The binder covered a patch on a phage protein where strands, loops and a short helix meet, a surface that mixes aromatic and polar side chains with charges of both signs. The structures and outcomes described here all came from a computational model and have not been verified by experiment.

Target: MSQDLLQVIKKAAMDAVETSNPMMIAFGTIESLNPLVVYIEQKASFDEFFLIQTETFKRYTDKKIGDKLVLIRMQGGQQYLILDRM

Starting antibody Fv: VH: DVQLQESGPSLVKPSQTLSLTCSVTGDSITNLFWSWIRKFPGNRLEYMGYVDSDGGTLYNPSLKSRISITRDTSKNQYYLDLNSVTTEDTATYYCANVNLNYWGQGTLVTVSA VL: DIVLTQSPATLSVTPGNSVSLSCRASQSVKKYLHWYQQKSHESPRLLIKYANQLESGIPSRFRGRGRGTRFRLSINSVETEDFGMYFCQQRGTFPFTFGGGTKLEIK

In silico complex, binder last:
């Protein structure tokens, strides 16, 4: 009985984490700079409506199309934070 | 390649709920954001809203609380529910990804007594 | 909501000639303006993204330009398969909105 309850609690916890869409590392490539567009996970392009930029990233003067980026998909899934270039 | 196909009734009575299904093949619906768009008679297009990769939604304010977009990741499907329809909701309904480079064929829904 | 006004409503052209379609926004959308083609009994097809970027698989006779509030779609040497409806869409501000369309028809 206690083992059965433990397994139920474990499964419920894992299901809750997965359905909350926790923060995940993602990778992208700069597709355009004016406007900024990032092609993420070889699936879709996202513009500034969907991107959060750090001040460090904004200040880079040598960004170019094809630069590889590390991103975090924010919890809730509607936006990506650009962490930095790779 | 990603393919989308709308399904659902072609005729809905006023005051009822319009319910449509979009079936996605060629990719998981958890990888992209997914939209509903409608085209009214007279060629007016309206972006209705989207569901994101984790099930969150953003709806056109013109639809207020009448719209609901949901998904079933195990079936790789997402859904449109539009409540309290009137004849003004008669349109061709399309599913598409949020970038609008993959579209379903569209399905005409007529709202008529 | 941002209103997009397309002109002309209808444009008649002989194949081989060039045309230009206009889209004007009620306020700036920067470069977040896309162009779509829709032929009879077909779904819309993305042509131009972000004002001037050609979508993969779209012929180079299509060219977009503009920024802010004024945008144009040009078709150099119109071909018979180009006839249909053309819509602009802004994605700078939600809700994303479409223009009323321009019908391109054979003269």
């Amino acid at each position: 009985m206690s083992q059965d309850l433990l397994q139920v609690i474990k499964k419920a916890a894992m299901d809750a984490v997965e359905t909350s869409n926790p923060m995940m590392i993602a990778f992208g490539t700069i597709e355009s700079l004016n406007p900024l567009v990032v092609y993420i996970e070889q699936k879709a392009s996202f513009d500034e409506f969907f991107l959060i930029q750090t001040e460090t990233f904004k200040r880079y003067t040598d960004k170019k199309i094809g630069d590889k980026l590390v991103l975090i998909r924010m919890q809730g899934g509607q936006q990506y934070l650009i962490l930095d270039r790779m | 390649d990603v393919q989308l196909q709308e399904s659902g009734p072609s005729l809905v009575k006023p005051s009822q709920t319009l319910s449509l299904t979009c079936s996605v093949t060629g990719d998981s619906i958890t990888n992209l954001f997914w939209s509903w768009i409608r085209k009214f008679p007279g060629n007016r297009l309206e972006y209705m809203g989207y569901v994101d990769s984790d099930g969150g939604t953003l709806y056109n304010p013109s639809l207020k609380s009448r719209i609901s977009i949901t998904r079933d990741t195990s079936k790789n499907q997402y859904y449109l529910d539009l409540n309290s329809v009137t004849t003004e909701d008669t349109a061709t309904y399309y599913c598409a990804n949020v970038n609008l480079n993959y579209w379903g064929q569209g399905t005409l829904v007529t709202v008529s007594a | 909501d941002i209103v997009l006004t397309q002109s002309p409503a209808t444009l008649s052209v002989t194949p081989g000639n060039s045309v230009s379609l206009s889209c004007r926004a009620s306020q700036s959308v920067k470069k977040y303006l896309h162009w779509y083609q829709q032929k009879s009994h077909e779904s819309p097809r993305l042509l131009i993204k972000y004002a001037n970027q050609l979508e993969s698989g779209i012929p180079s006779r299509f060219r977009g330009r503009g920024r802010g509030t004024r945008f144009r779609l040009s078709i150099n040497s119109v071909e018979t398969e180009d006839f249909g409806m053309y819509f602009c869409q802004q994605r700078g501000t939600f809700p994303f909105t479409f223009g009323g369309g321009t019908k391109l028809e054979i003269k």

Residues are numbered sequentially along each chain, not by an antibody scheme. Binder residues are marked heavy or light, and all others belong to the target. Each mutant was built on the template, the best design so far, and replaced it only by doing better. The starting design had no reliable modelled pose.

## Light Y50S

The first mutant reduced light Tyr50, in CDR-L2, to a serine. Its predicted affinity was lower. Neither version settled into a dependable pose, so contacts could not explain why.

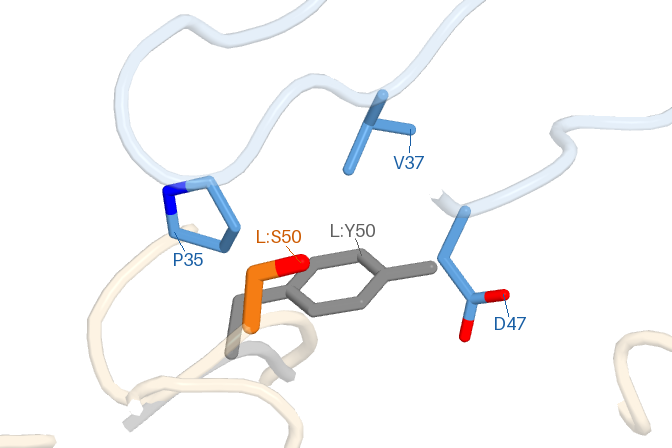
Light Y50S near target Pro35, Val37 and Asp47, with the old side chain gray, the new one orange and the target's residues blue. Each close-up shows one of several predicted models, with close polar atoms joined by dashes; the text follows the consensus of the predictions, so the two can differ.

## Light Y50F

This substitution kept the ring of light Tyr50 and removed only its hydroxyl. The mutant underperformed in silico. The pose remained uncertain, though the result hinted that a ring alone was not enough.

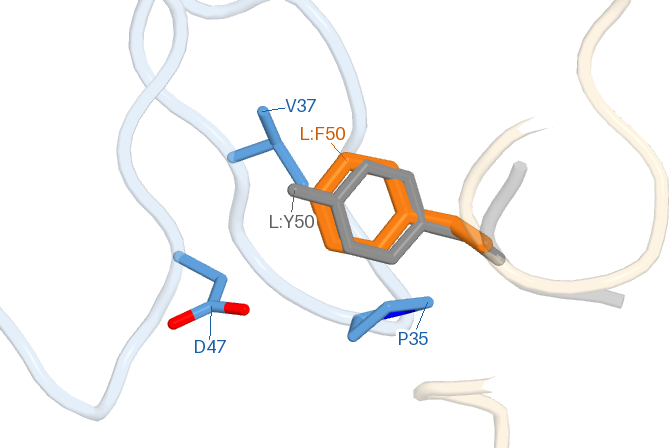
Light Y50F with target Pro35, Val37 and Asp47.

## Heavy G56A/light K49E

Heavy Gly56, in CDR-H2, gained a methyl group, while light Lys49, in the framework, reversed its charge. Predicted affinity was essentially unchanged. There were still no trustworthy contacts to compare, and the starting design remained the template.

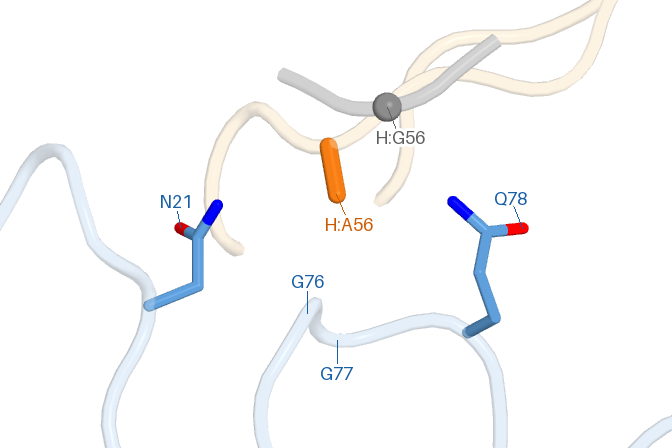
Heavy G56A near target Asn21, Gly76, Gly77 and Gln78.

## Heavy D54E/light Y32L

Heavy Asp54, in CDR-H2, was lengthened, and light Tyr32, in CDR-L1, became a leucine. Together they were expected to enhance affinity, and the mutant became the template.

A credible pose now appeared. Heavy Glu54 formed salt bridges with target Lys43 and Arg73, and light Leu32 rested against Pro35. An acid suits two basic residues, as leucine suits a nonpolar ring, but the two contributions could not be separated.

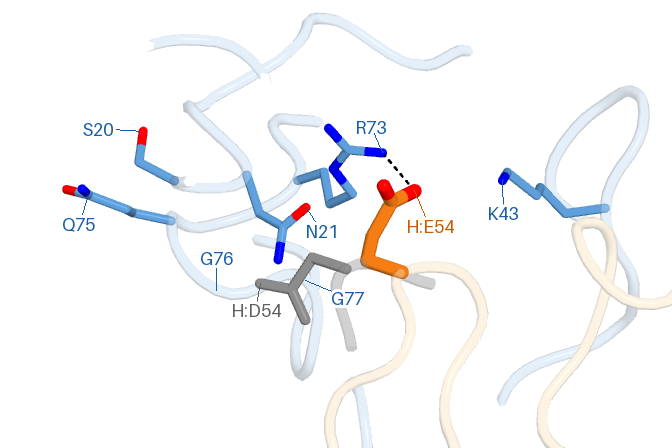
Heavy D54E with target residues including Lys43 and Arg73.

## Heavy N99Q

Heavy Asn99, in CDR-H3, hydrogen-bonded to the backbone of target Ser45. Lengthening it to glutamine had a positive predicted effect and was carried forward.

The hydrogen bond persisted, while heavy Glu54 lost its salt bridge to Lys43. The longer amide may have reached the strand more comfortably, but the contacts did not account for the gain.

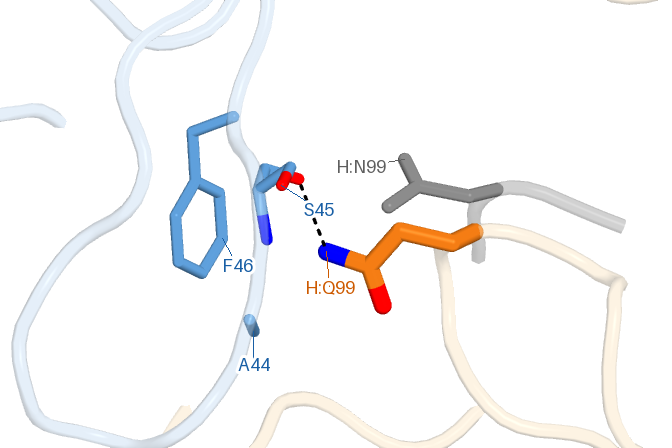
Heavy N99Q beside target Ala44, Ser45 and Phe46.

## Heavy Y50T/E54Q

In CDR-H2, heavy Tyr50 lay against target Phe50 and Gln78 and hydrogen-bonded to the latter. Heavy Glu54 touched Asn21 and formed a salt bridge with Arg73. Replacing both was expected to hurt.

Heavy Thr50 only grazed Gln78, and neutral heavy Gln54 gave up the salt bridge. New backbone hydrogen bonds, from heavy Gln54 to Asn21 and heavy Gly56 to Gln78, apparently could not compensate. Either substitution could have been responsible.

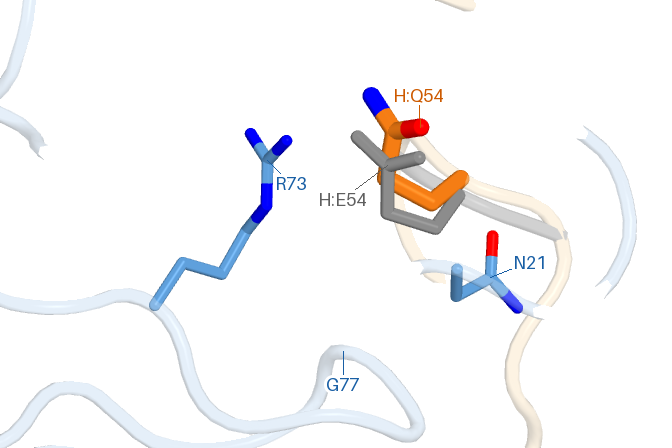
Heavy E54Q with target Asn21, Arg73 and Gly77.

## Heavy G56S

Heavy Gly56 made only faint contact with target Asn21 and Gln78. With serine there, the predicted effect was neutral, and glycine stayed. The serine hydrogen-bonded to the backbone of Gly76, but such a bond may merely replace one to water.

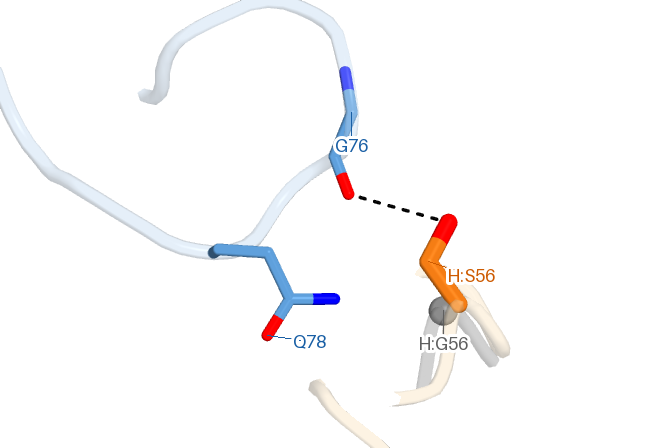
Heavy G56S near target Gly76 and Gln78.

## Heavy S53D

Heavy Ser53, in CDR-H2, just brushed target Arg73 and Tyr80. The aspartate mutant outperformed the template in silico and took its place.

Heavy Asp53 formed salt bridges with both Lys43 and Arg73. Heavy Asp52 also paired with Arg73 as heavy Glu54 lost that bridge, and heavy Leu32 came against Lys43. The new acid was probably well placed to serve both positive charges.

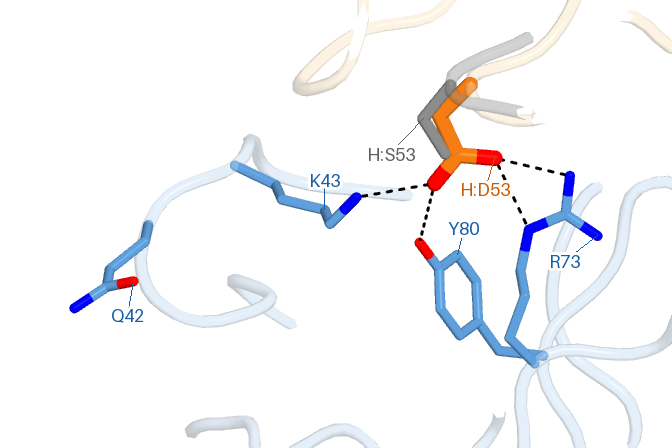
Heavy S53D with target Gln42, Lys43, Arg73 and Tyr80.

## Heavy V98L

Heavy Val98, in CDR-H3, sat against target Phe50. Leucine left predicted affinity about level and was not kept.

It touched the same ring. Heavy Glu54 regained its bridge to Arg73, but heavy Thr30 and Leu32 lost contacts around Lys43 and Ala44, so the changes may have cancelled out.

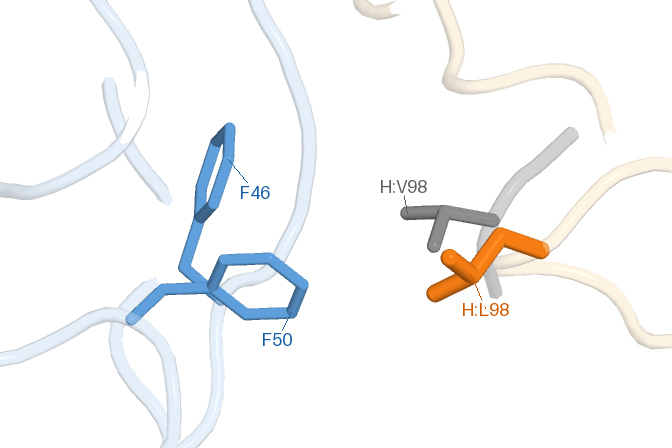
Heavy V98L beside target Phe46 and Phe50.

## Heavy E54D

Heavy Glu54, now simply leaning on target Arg73, was returned to aspartate. This made little difference in silico, and glutamate stayed. The shorter acid formed a salt bridge with Arg73, which perhaps added little because heavy Asp52 and Asp53 already paired with it.

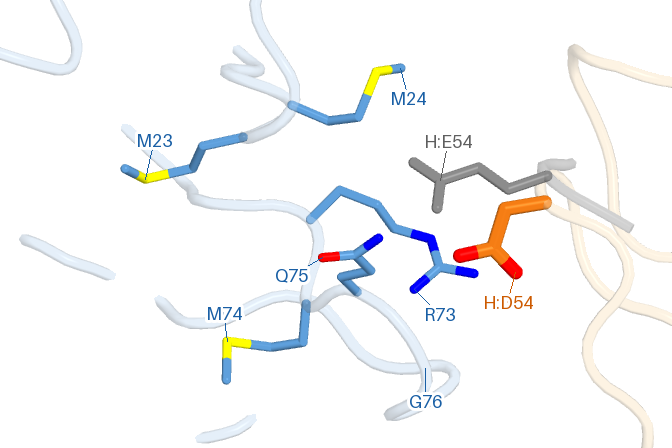
Heavy E54D with target residues including Met23, Arg73 and Gln75.

## Light L32E

Light Leu32 touched target Pro35 and Asp47. A glutamate in its place was expected to reduce affinity.

The new carboxylate sat close to that of Asp47, and the Pro35 contact disappeared. Light Arg91 also lost its salt bridge to Asp47, and light Phe96 its contact with Phe50. Repulsion between like charges was the likely cause.

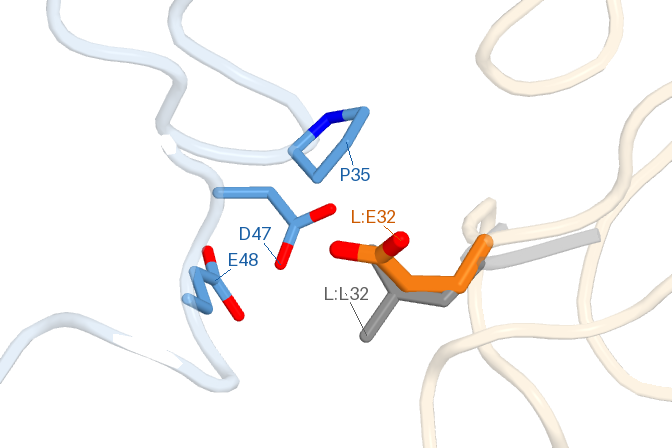
Light L32E near target Pro35, Asp47 and Glu48.

## Heavy Y50Q/light R91I

Heavy Tyr50 contacted target Phe50 and hydrogen-bonded to Gln78, while light Arg91, in CDR-L3, formed a salt bridge with Asp47. With both replaced, predicted affinity was higher, giving a new template.

Heavy Gln50 preserved the bond to Gln78, which threonine had not, and light Ile91 only skimmed Asp47 and Phe49. Light Lys31 gained a hydrogen bond to the Asn34 backbone, while the heavy chain lost others to Lys43 and Gln78. Shedding two large side chains may have let the binder settle differently, but the contacts offered no clear explanation, and neither substitution could be credited alone.

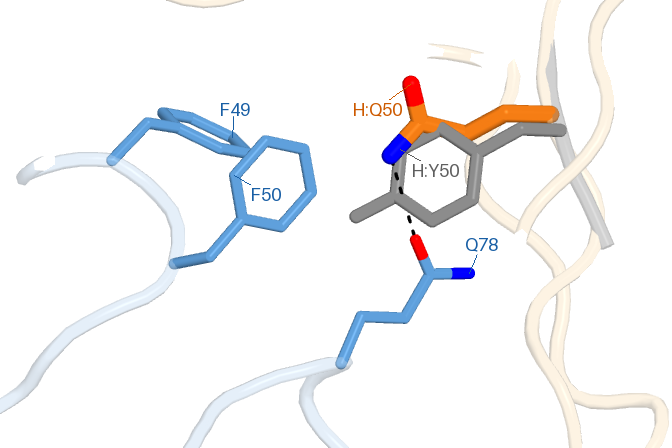
Heavy Y50Q with target Phe49, Phe50 and Gln78.

## Heavy L32T

Heavy Leu32, in CDR-H1, pressed against target Lys43 and Ala44. The smaller threonine was expected to help, and it joined the template.

Heavy Thr32 made only slight contact with Ala44 and Phe46, but its neighbor heavy Asn31 now lay against Lys43. Less bulk probably allowed the loop to fit the target's strand better.

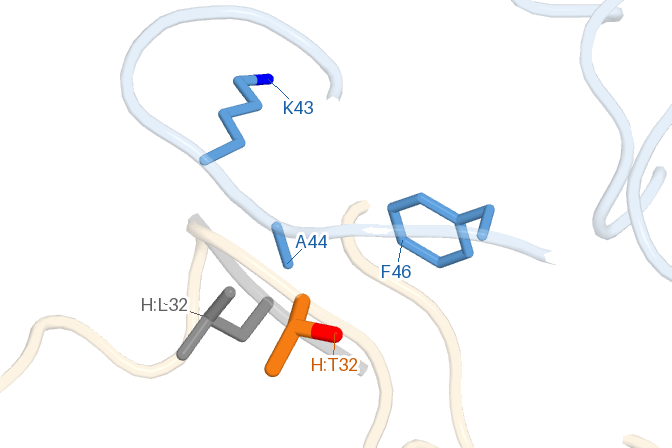
Heavy L32T beside target Lys43, Ala44 and Phe46.

## Heavy V98I/light F94V

Heavy Val98 touched target Phe50, and light Phe94, in CDR-L3, touched Phe49. The double mutant's predicted affinity was much lower.

Both new residues kept their partners, so the contacts did not explain the drop. Since leucine had been tolerated at heavy 98, the lost ring at light 94 was a plausible cause, although isoleucine's different shape could also have mattered.

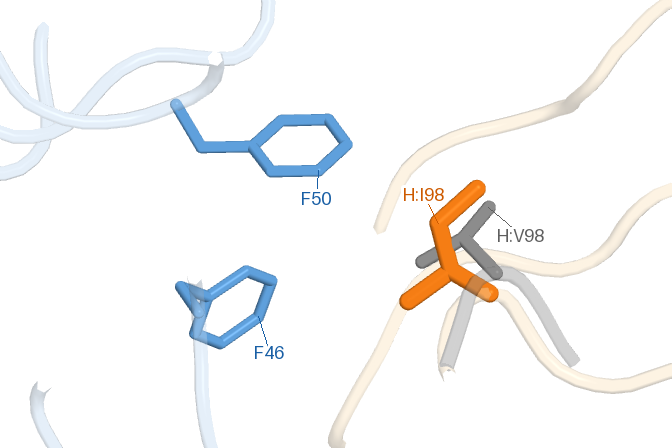
Heavy V98I with target Phe46 and Phe50.

## Heavy T32R

Heavy Thr32, at the edge of target Ala44 and Phe46, became an arginine. The predicted effect was negative.

The arginine scarcely reached Lys43 and Ala44, and heavy Asn31 lost its contact with Lys43. Its size probably disturbed the loop, and a positive charge near a lysine may have added to the cost.

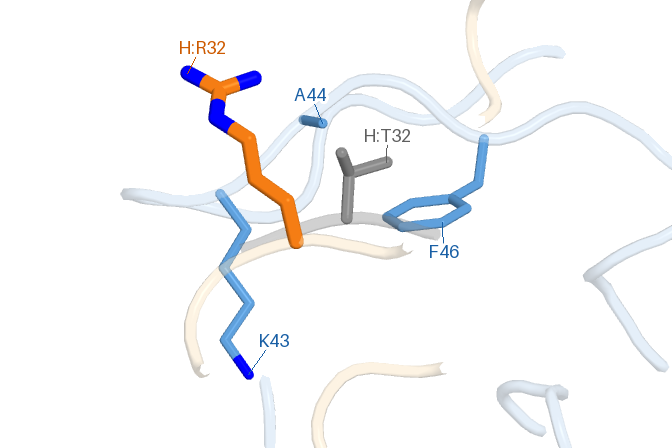
Heavy T32R near target Lys43, Ala44 and Phe46.

## Heavy D53E/light Y50F

Heavy Asp53 bridged target Lys43 and Arg73. Light Tyr50 lay across Pro35, Val37 and Asp47, hydrogen-bonding to the last. Two conservative substitutions here underperformed by a wide margin in silico.

Heavy Glu53 traded both salt bridges for a hydrogen bond to Tyr80, and heavy Asp52 lost its bridge to Arg73. Light Phe50 kept the packing but had no hydroxyl for Asp47, and light Lys31 left Asn34. Both substitutions removed polar interactions, and their shares of the loss were unknown.

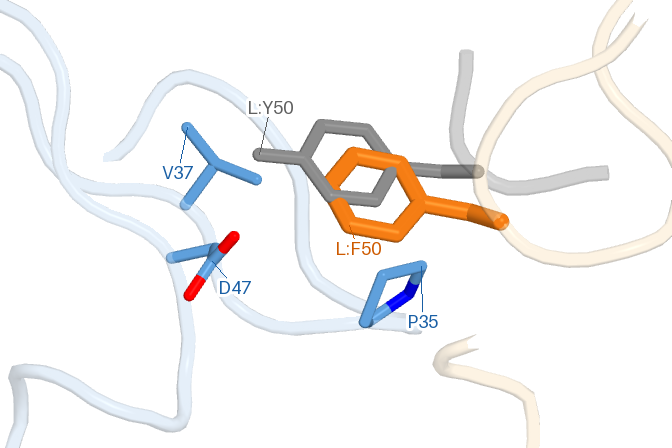
Light Y50F with target Pro35, Val37 and Asp47.

## Light Y50G

This mutant removed the whole side chain of light Tyr50, which covered target Pro35, Val37 and Asp47. It was expected to reduce affinity.

The glycine hardly touched Pro35, and new contacts from light Lys31, Leu32 and Gln53 did not make up the difference. Taken with the serine and phenylalanine results, this suggested that both ring and hydroxyl mattered.

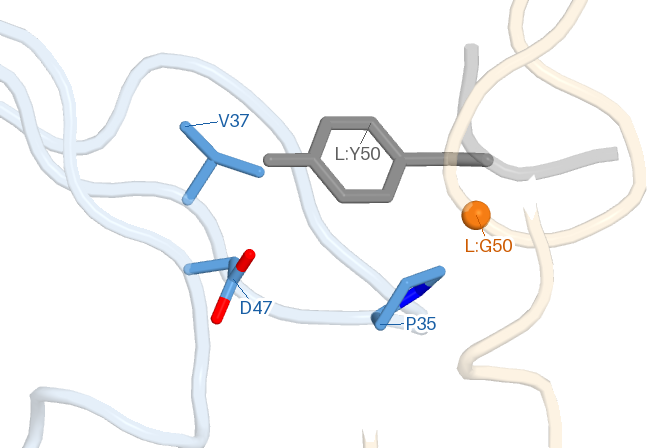
Light Y50G near target Pro35, Val37 and Asp47.

## Heavy T32F

Heavy Thr32, in marginal contact with target Ala44 and Phe46, was exchanged for phenylalanine. The predicted effect was strongly negative.

The ring packed against Ala44, but heavy Asn31 again lost Lys43. With threonine ahead of leucine, arginine and phenylalanine, the position appeared to have little room for bulk, charged or not.

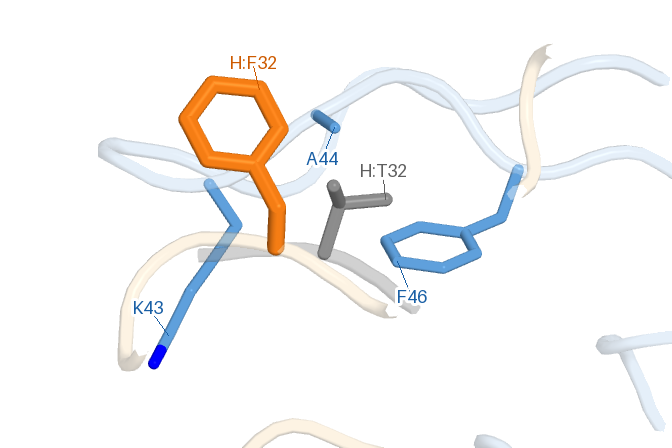
Heavy T32F beside target Lys43, Ala44 and Phe46.

## What the target wants

The best design carried heavy L32T/Y50Q/S53D/D54E/N99Q and light Y32L/R91I. It far outperformed the starting design in silico and had a well-defined modelled interface.

Final design: VH: DVQLQESGPSLVKPSQTLSLTCSVTGDSITNTFWSWIRKFPGNRLEYMGQVDDEGGTLYNPSLKSRISITRDTSKNQYYLDLNSVTTEDTATYYCANVQLNYWGQGTLVTVSA VL: DIVLTQSPATLSVTPGNSVSLSCRASQSVKKLLHWYQQKSHESPRLLIKYANQLESGIPSRFRGRGRGTRFRLSINSVETEDFGMYFCQQIGTFPFTFGGGTKLEIK

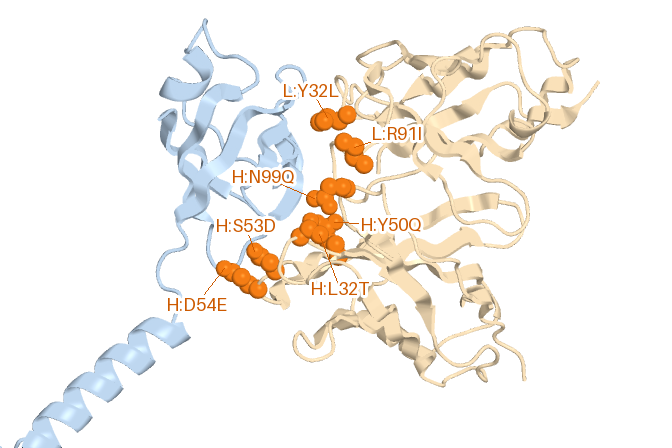
The final complex, with the target pale blue, the binder pale orange and the side chains that differ from the start as orange spheres.

The predictions favored short acids facing target Lys43 and Arg73, above all heavy Asp53, supported by heavy Asp52. Heavy 54 accepted either acid. The target's phenylalanines were met by nonpolar side chains: heavy Phe33 on Phe46 and Phe50, valine or leucine at heavy 98 on Phe50, and heavy Leu58 with light Phe94 and Phe96 on Phe49.

Around Pro35 and Asp47, the model preferred tyrosine at light 50 and a nonpolar leucine at light 32, with light Lys30 pairing with nearby Glu48. Glutamines at heavy 50 and 99 supplied hydrogen bonds to Gln78 and the Ser45 backbone, and heavy 32 did best with a small threonine.

The predictions argued against bulk at heavy 32, an acid at light 32 beside Asp47, and replacing light Tyr50. They also counselled caution about lengthening heavy Asp53 or shrinking light Phe94, although each was tried only alongside another substitution.